# Nanobody design against an Actinomadura RelE/ParE toxin

The target is a type II toxin-antitoxin system RelE/ParE family toxin from Actinomadura, or possibly one domain of it.

Target sequence: MSFHIEWERLAAQAYDMLDADAQAAIARAVVRLARQGIPDDAEPGEDGRWTLRTGAHIIVFTESDLDLYLIAIEPA

Starting nanobody, numbered sequentially along the chain: QVQLQESGGGLVQPGGSLRLSCAASGSTDDIYISGWYRQPPGKQREWVATIYLDGITRYADSVKGRFAISRDNAKNTVYLQMNDLKPEDTAVYYCNAITEDEVSWGQGTQVTVSS

Co-folded model of the target and the binder:
Amino acid sequence: MSFHIEWERLAAQAYDMLDADAQAAIARAVVRLARQGIPDDAEPGEDGRWTLRTGAHIIVFTESDLDLYLIAIEPA
Amino acid sequence: QVQLQESGGGLVQPGGSLRLSCAASGSTDDIYISGWYRQPPGKQREWVATIYLDGITRYADSVKGRFAISRDNAKNTVYLQMNDLKPEDTAVYYCNAITEDEVSWGQGTQVTVSS
Repeated sequence: MSFHIEWERLAAQAYDMLDADAQAAIARAVVRLARQGIPDDAEPGEDGRWTLRTGAHIIVFTESDLDLYLIAIEPA
Repeated sequence: QVQLQESGGGLVQPGGSLRLSCAASGSTDDIYISGWYRQPPGKQREWVATIYLDGITRYADSVKGRFAISRDNAKNTVYLQMNDLKPEDTAVYYCNAITEDEVSWGQGTQVTVSS
């Protein structure tokens, strides 16, 4: 995989509280991030943040070099 | 496409052990994440353990120290070793496999921990 994925504590906690289907969908989106970096369907946000919608949730992340930091998982 | 088949479930006494297997077929080179989940009677399916392509593993707090996930790439099979089993571990256990394109689930295998 081309990018290293770091889970910040709030994102990891939110992920662990999701039901199994939502967790699987988020995990697939994380595979996309690890392979592609910032995908074409990610939207830019404030202060260098990006959002990626995965079904009923949004992944909030930032990028530095080849590292992607998962900051939050929020309802869409 | 990836197809998954679980096996190894059964009836076991408290304190016993079981090893579950999840054999994958099809486009198995595309699998980046595999996991085990369980659905206790009358409850929603819950996460148990995950193994990533790089070999990192994660576990739910309720099973840490008792369960171990592992993978045999030559057999395209993921295992869940379950030790020190408790009645609370009674559930249908499902494996999944995650590719860039899709999530695949197995049909489930019953684990019953009872005196």

All structures and binding outcomes here are predictions from modelled interfaces, not measurements.

## 1. Round with R58L

How does R58L, in the binder's CDR2, affect the starting design?

Prediction: It ranks lower. R58 forms a salt bridge with target D16, which uncharged leucine cannot do, and the variant has no reliable docked position. The starting sequence remains the working design.

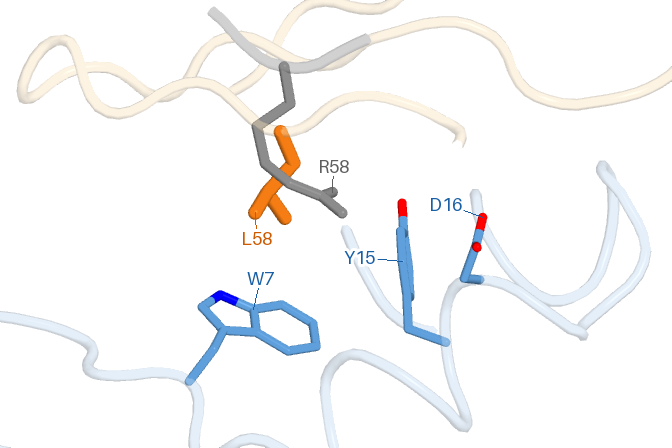
R58L near target W7, Y15 and D16, with the old side chain gray, the new one orange and target residues blue. Only one of the repeated predictions is pictured each time, with dashes for its possible hydrogen bonds; the text counts only contacts that most of the models share.

## 2. Round with T57I

What does T57I do at the neighboring position?

Prediction: The modelled interface improves, and I57 enters the working design. Neither threonine nor the more hydrophobic isoleucine touches the target consistently, so the contacts do not explain the gain.

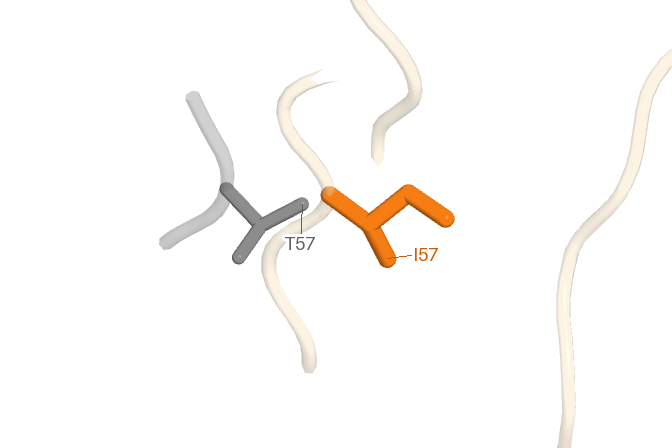
T57I, with no target residue close enough to draw.

## 3. Round with Y52F

What follows when Y52F removes a hydroxyl from CDR2?

Prediction: The gain is large, and F52 is kept. Y52 has no stable target contact, whereas F52 packs against target W7 and Y15. Binder W47 now also rests on Y15, T50 hydrogen-bonds to it, and Y37 hydrogen-bonds to target Q23. Without a hydroxyl to bury, the ring probably settles more easily against this aromatic patch.

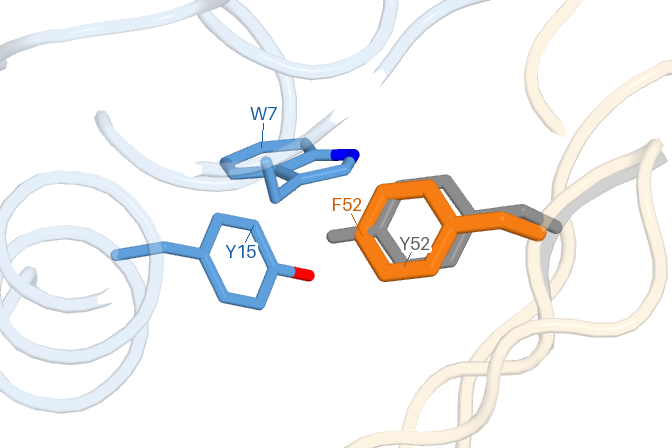
Y52F beside target W7 and Y15, with the old binder superimposed on the new pose.

## 4. Round with D54N

How does D54N, which neutralizes a CDR2 charge, fare?

Prediction: It is strongly disfavored and is dropped. D54 only grazes target H4 and I5, yet the asparagine variant cannot be placed with confidence. Such faint contacts do not account for the loss.

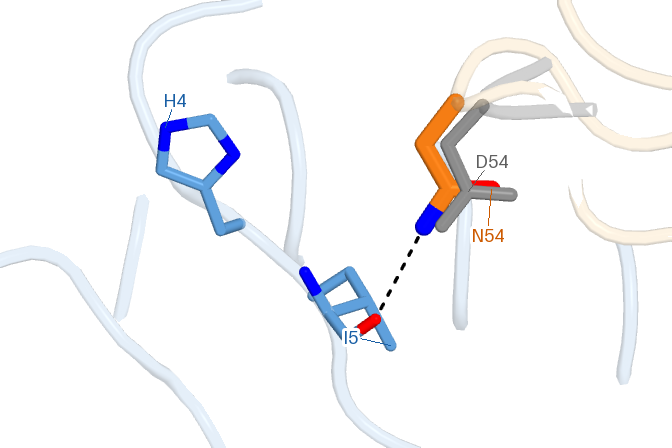
D54N near target H4 and I5.

## 5. Round with I98Q

What is the effect of I98Q in CDR3?

Prediction: The design ranks far lower, so I98 stays. Isoleucine lies against A24, A27 and R28 on a target helix, while glutamine yields no dependable pose. A polar amide is probably a poor partner for the two alanine methyl groups.

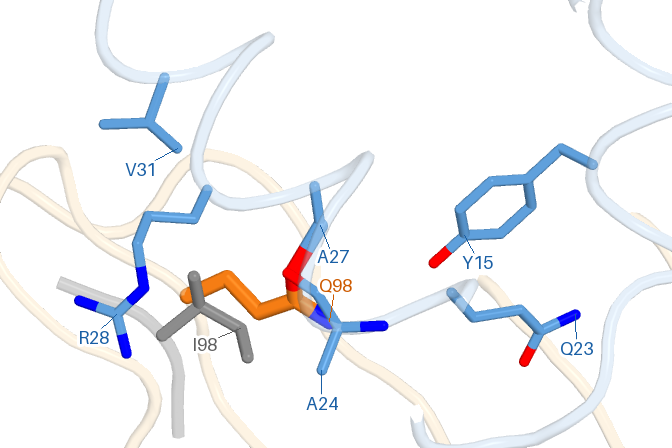
I98Q among target residues including A24, A27 and R28.

## 6. Round with R58T

How does R58T, a short polar replacement, compare with the working design?

Prediction: The modelled interface deteriorates sharply, and R58 remains. Arginine packs against target A12 and pairs with D16; threonine only hydrogen-bonds to D16. The binder shifts: its I33 leaves target A27 and V31 for W7 and Y15, its T50 bonds to D16, and its Y32 loses a hydrogen bond to target R35. With round 1, this suggests that arginine's reach and charge hold the binder in place.

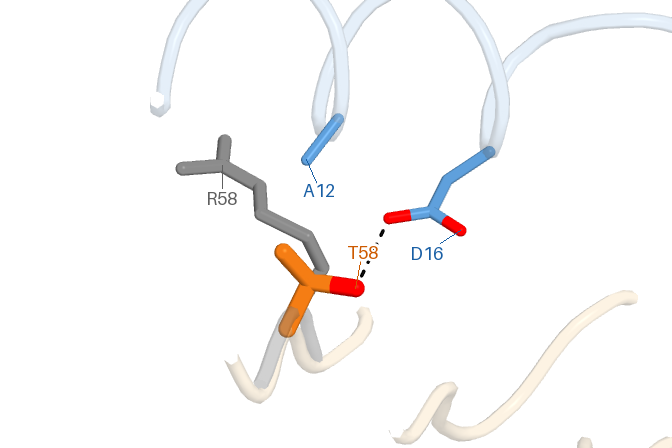
R58T near target A12 and D16, with the old binder superimposed on the new pose.

## 7. Round with L53I

What happens when L53I moves a side-chain branch in CDR2?

Prediction: The loss is large, and leucine is retained. L53 packs against target M1, but I53 makes no lasting contact, and binder W47 and T50 lose their hold on target Y15. The two residues are similarly hydrophobic, so shape is the likely cause.

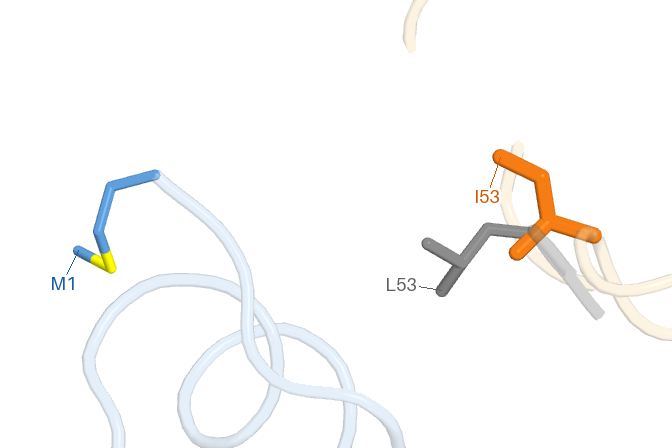
L53I beside target M1.

## 8. Round with I98R

How does the calculation treat I98R?

Prediction: It strongly disfavors the replacement, which is discarded. I98's packing against target A24, A27 and R28 gives way to an uncertain pose. Arginine would bring a long, charged group to a largely nonpolar patch.

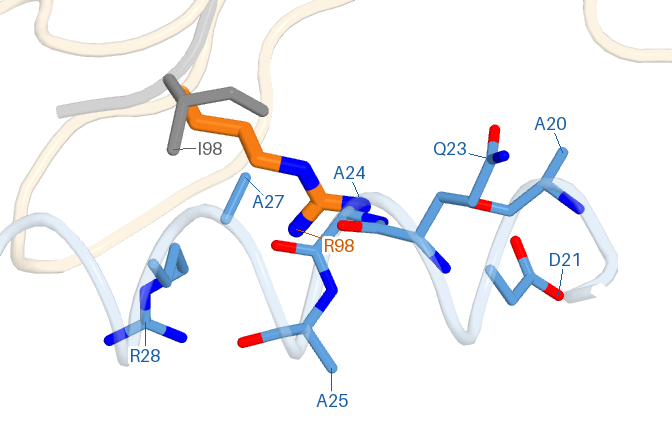
I98R near target A24, A27 and R28, with the variant overlaid on the earlier pose.

## 9. Round with D54G

What comes of removing a side chain with D54G?

Prediction: The variant ranks far lower, and D54 stays. The light contact with target H4 and I5 disappears, and binder T50 stops packing against target Y15. Since asparagine also fares poorly, the carboxylate may help shape CDR2, though the contacts do not establish this.

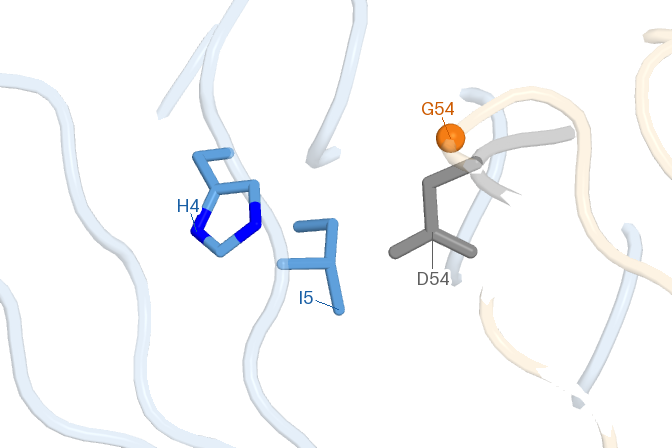
D54G near target H4 and I5.

## 10. Round with I98K

What does lysine do in CDR3, as I98K?

Prediction: It is expected to weaken binding greatly and is not kept. No credible pose replaces isoleucine's fit against target A24, A27 and R28. Lysine has a hydrocarbon stem, but its charged tip probably suits this surface poorly.

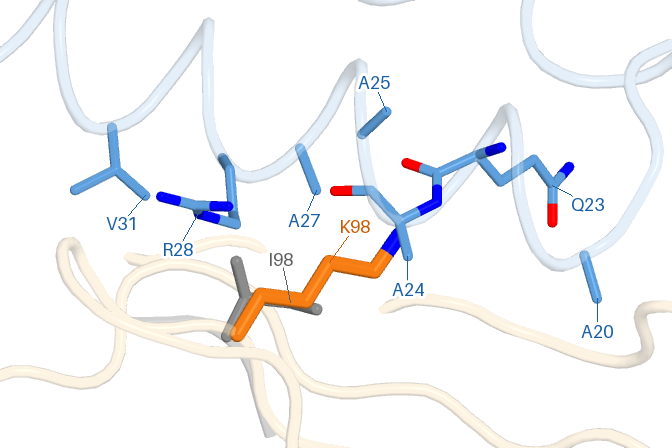
I98K near target A24, A27 and R28, with the variant overlaid on the earlier pose.

## 11. Round with Y32D

How does Y32D, in CDR1, change the ranking?

Prediction: The design falls a long way, so Y32 remains. Tyrosine packs against target M1, V31 and R35 and hydrogen-bonds to R35. Aspartate keeps V31 and forms a salt bridge with R35, but loses M1, while binder W47 and T50 lose target Y15. The new charge pair apparently cannot make up for the ring's broad coverage.

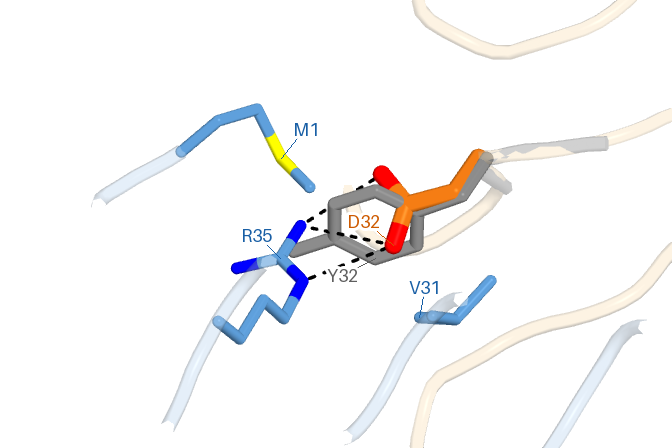
Y32D beside target M1, V31 and R35.

## 12. Round with F52W

What results from enlarging a CDR2 ring with F52W?

Prediction: The modelled interface deteriorates greatly, and F52 stays. Tryptophan keeps target W7 but trades Y15 for V30. Binder W47 and T50 also lose Y15, although binder E100 gains packing against target Q36. The bulkier ring seems to disrupt the cluster around Y15.

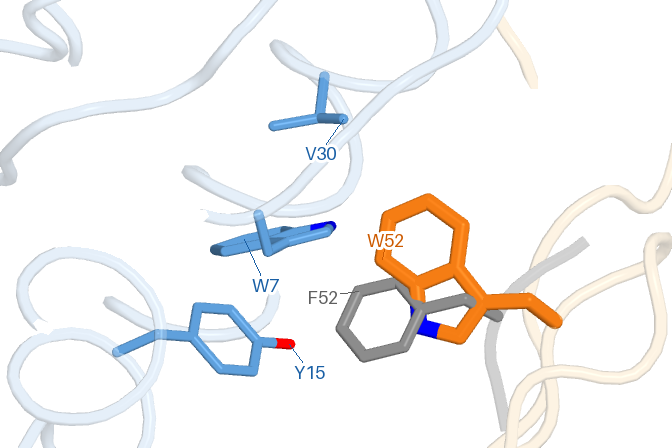
F52W among target W7, Y15 and V30.

## 13. Round with I98E

How does a negative charge, I98E, fare in CDR3?

Prediction: It brings a large loss and is set aside. Glutamate could in principle pair with target R28, one of isoleucine's partners, but no trustworthy pose emerges. Neutral polar, positive and negative replacements all fare badly, pointing to a need for hydrophobic packing against target A24 and A27.

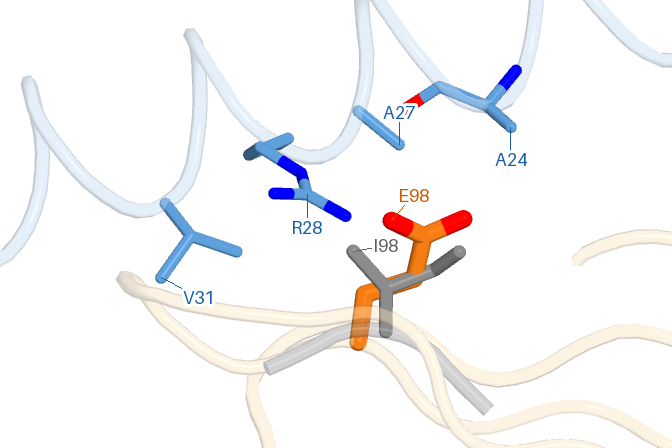
I98E near target A24, A27, R28 and V31.

## 14. Round with I56F

What does I56F do in CDR2?

Prediction: It is expected to strengthen binding, and F56 joins the working design. Isoleucine merely brushes target W7, whereas phenylalanine packs against it. The larger, flat ring probably covers more of the indole.

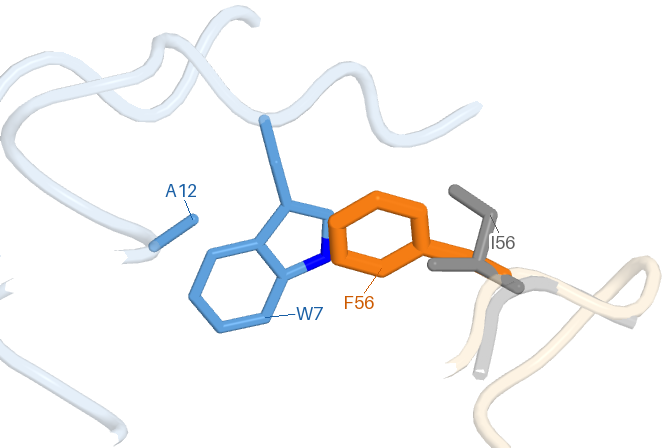
I56F near target W7 and A12.

## 15. Round with V103T

What is the effect of V103T, a similarly sized replacement in CDR3?

Prediction: The design ranks lower, and valine is kept. V103 sits against target A24 and R28, which threonine hardly touches. Swapping a methyl for a hydroxyl likely loosens this packing, despite a new contact between binder E100 and target V31.

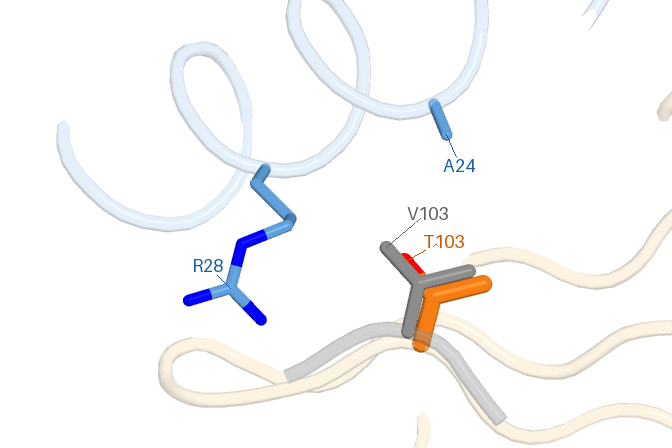
V103T beside target A24 and R28.

## 16. Round with D54N

How does D54N fare with F56 now in the binder?

Prediction: It is again strongly disfavored and is dropped. D54 only skims target H4, yet the variant's placement is once more uncertain. The contacts still leave the preference for aspartate unexplained.

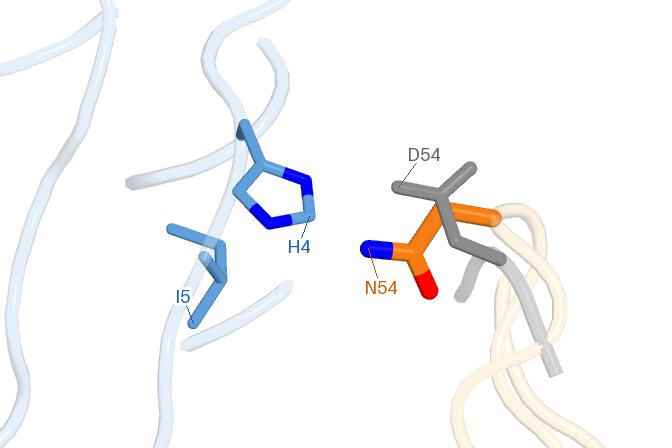
D54N near target H4 and I5.

## 17. Round with F56Y

What follows from adding a hydroxyl with F56Y?

Prediction: The variant ranks far lower, so F56 stays. Both rings pack against target W7, but binder Y37 loses its hydrogen bond to target Q23. The hydroxyl may nudge the binder out of position, though the local contacts show no clear cause.

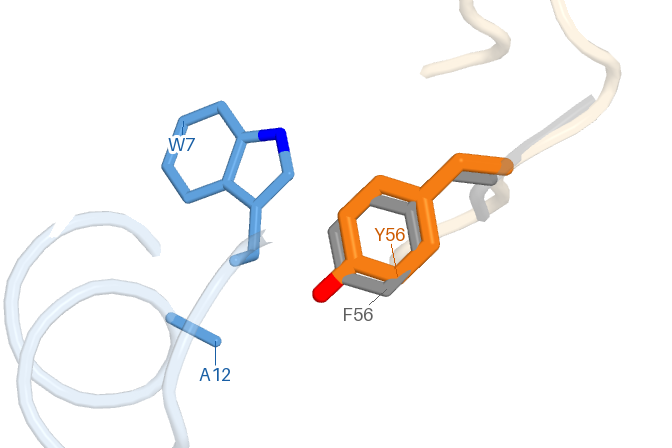
F56Y near target W7 and A12.

## The resulting design

The best design carries Y52F, I56F and T57I. It ranks far above the start, and its interface is predicted with confidence.

Final sequence: QVQLQESGGGLVQPGGSLRLSCAASGSTDDIYISGWYRQPPGKQREWVATIFLDGFIRYADSVKGRFAISRDNAKNTVYLQMNDLKPEDTAVYYCNAITEDEVSWGQGTQVTVSS

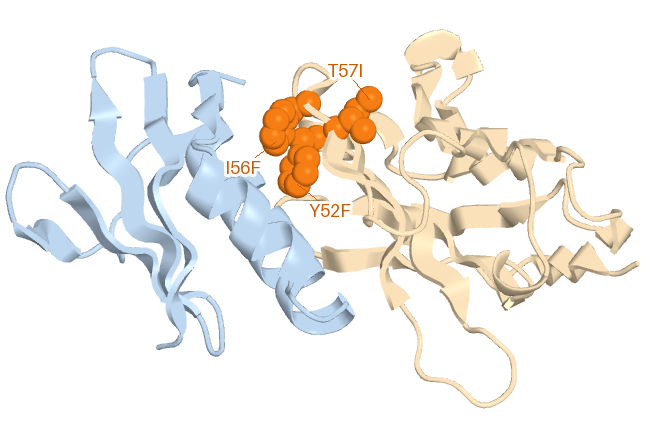
The final complex, with the target pale blue, the binder pale orange and the side chains that differ from the start as orange spheres.

## What this target wants from a binder

At target W7 and Y15, the predictions favor phenylalanines: binder F52 against both and F56 against W7, with W47 and T50 also holding Y15. Tyrosine at either 52 or 56 is disfavored, as is tryptophan at 52.

Along the target helix bearing A24, A27 and R28, they favor branched hydrophobic side chains, binder I98 and V103, over polar or charged ones at 98 and threonine at 103. Binder Y32 covers target M1 and V31 and bonds to R35, and L53 also meets M1; aspartate at 32 and isoleucine at 53 rank far lower.

Target D16 is best served by the long, positive binder R58, rather than leucine or threonine. Binder E100 pairs with target R35 and R45 with target D21, though neither is varied here. Finally, the predictions favor binder D54 over asparagine or glycine, and I57 over threonine, so even positions with little or no target contact deserve care.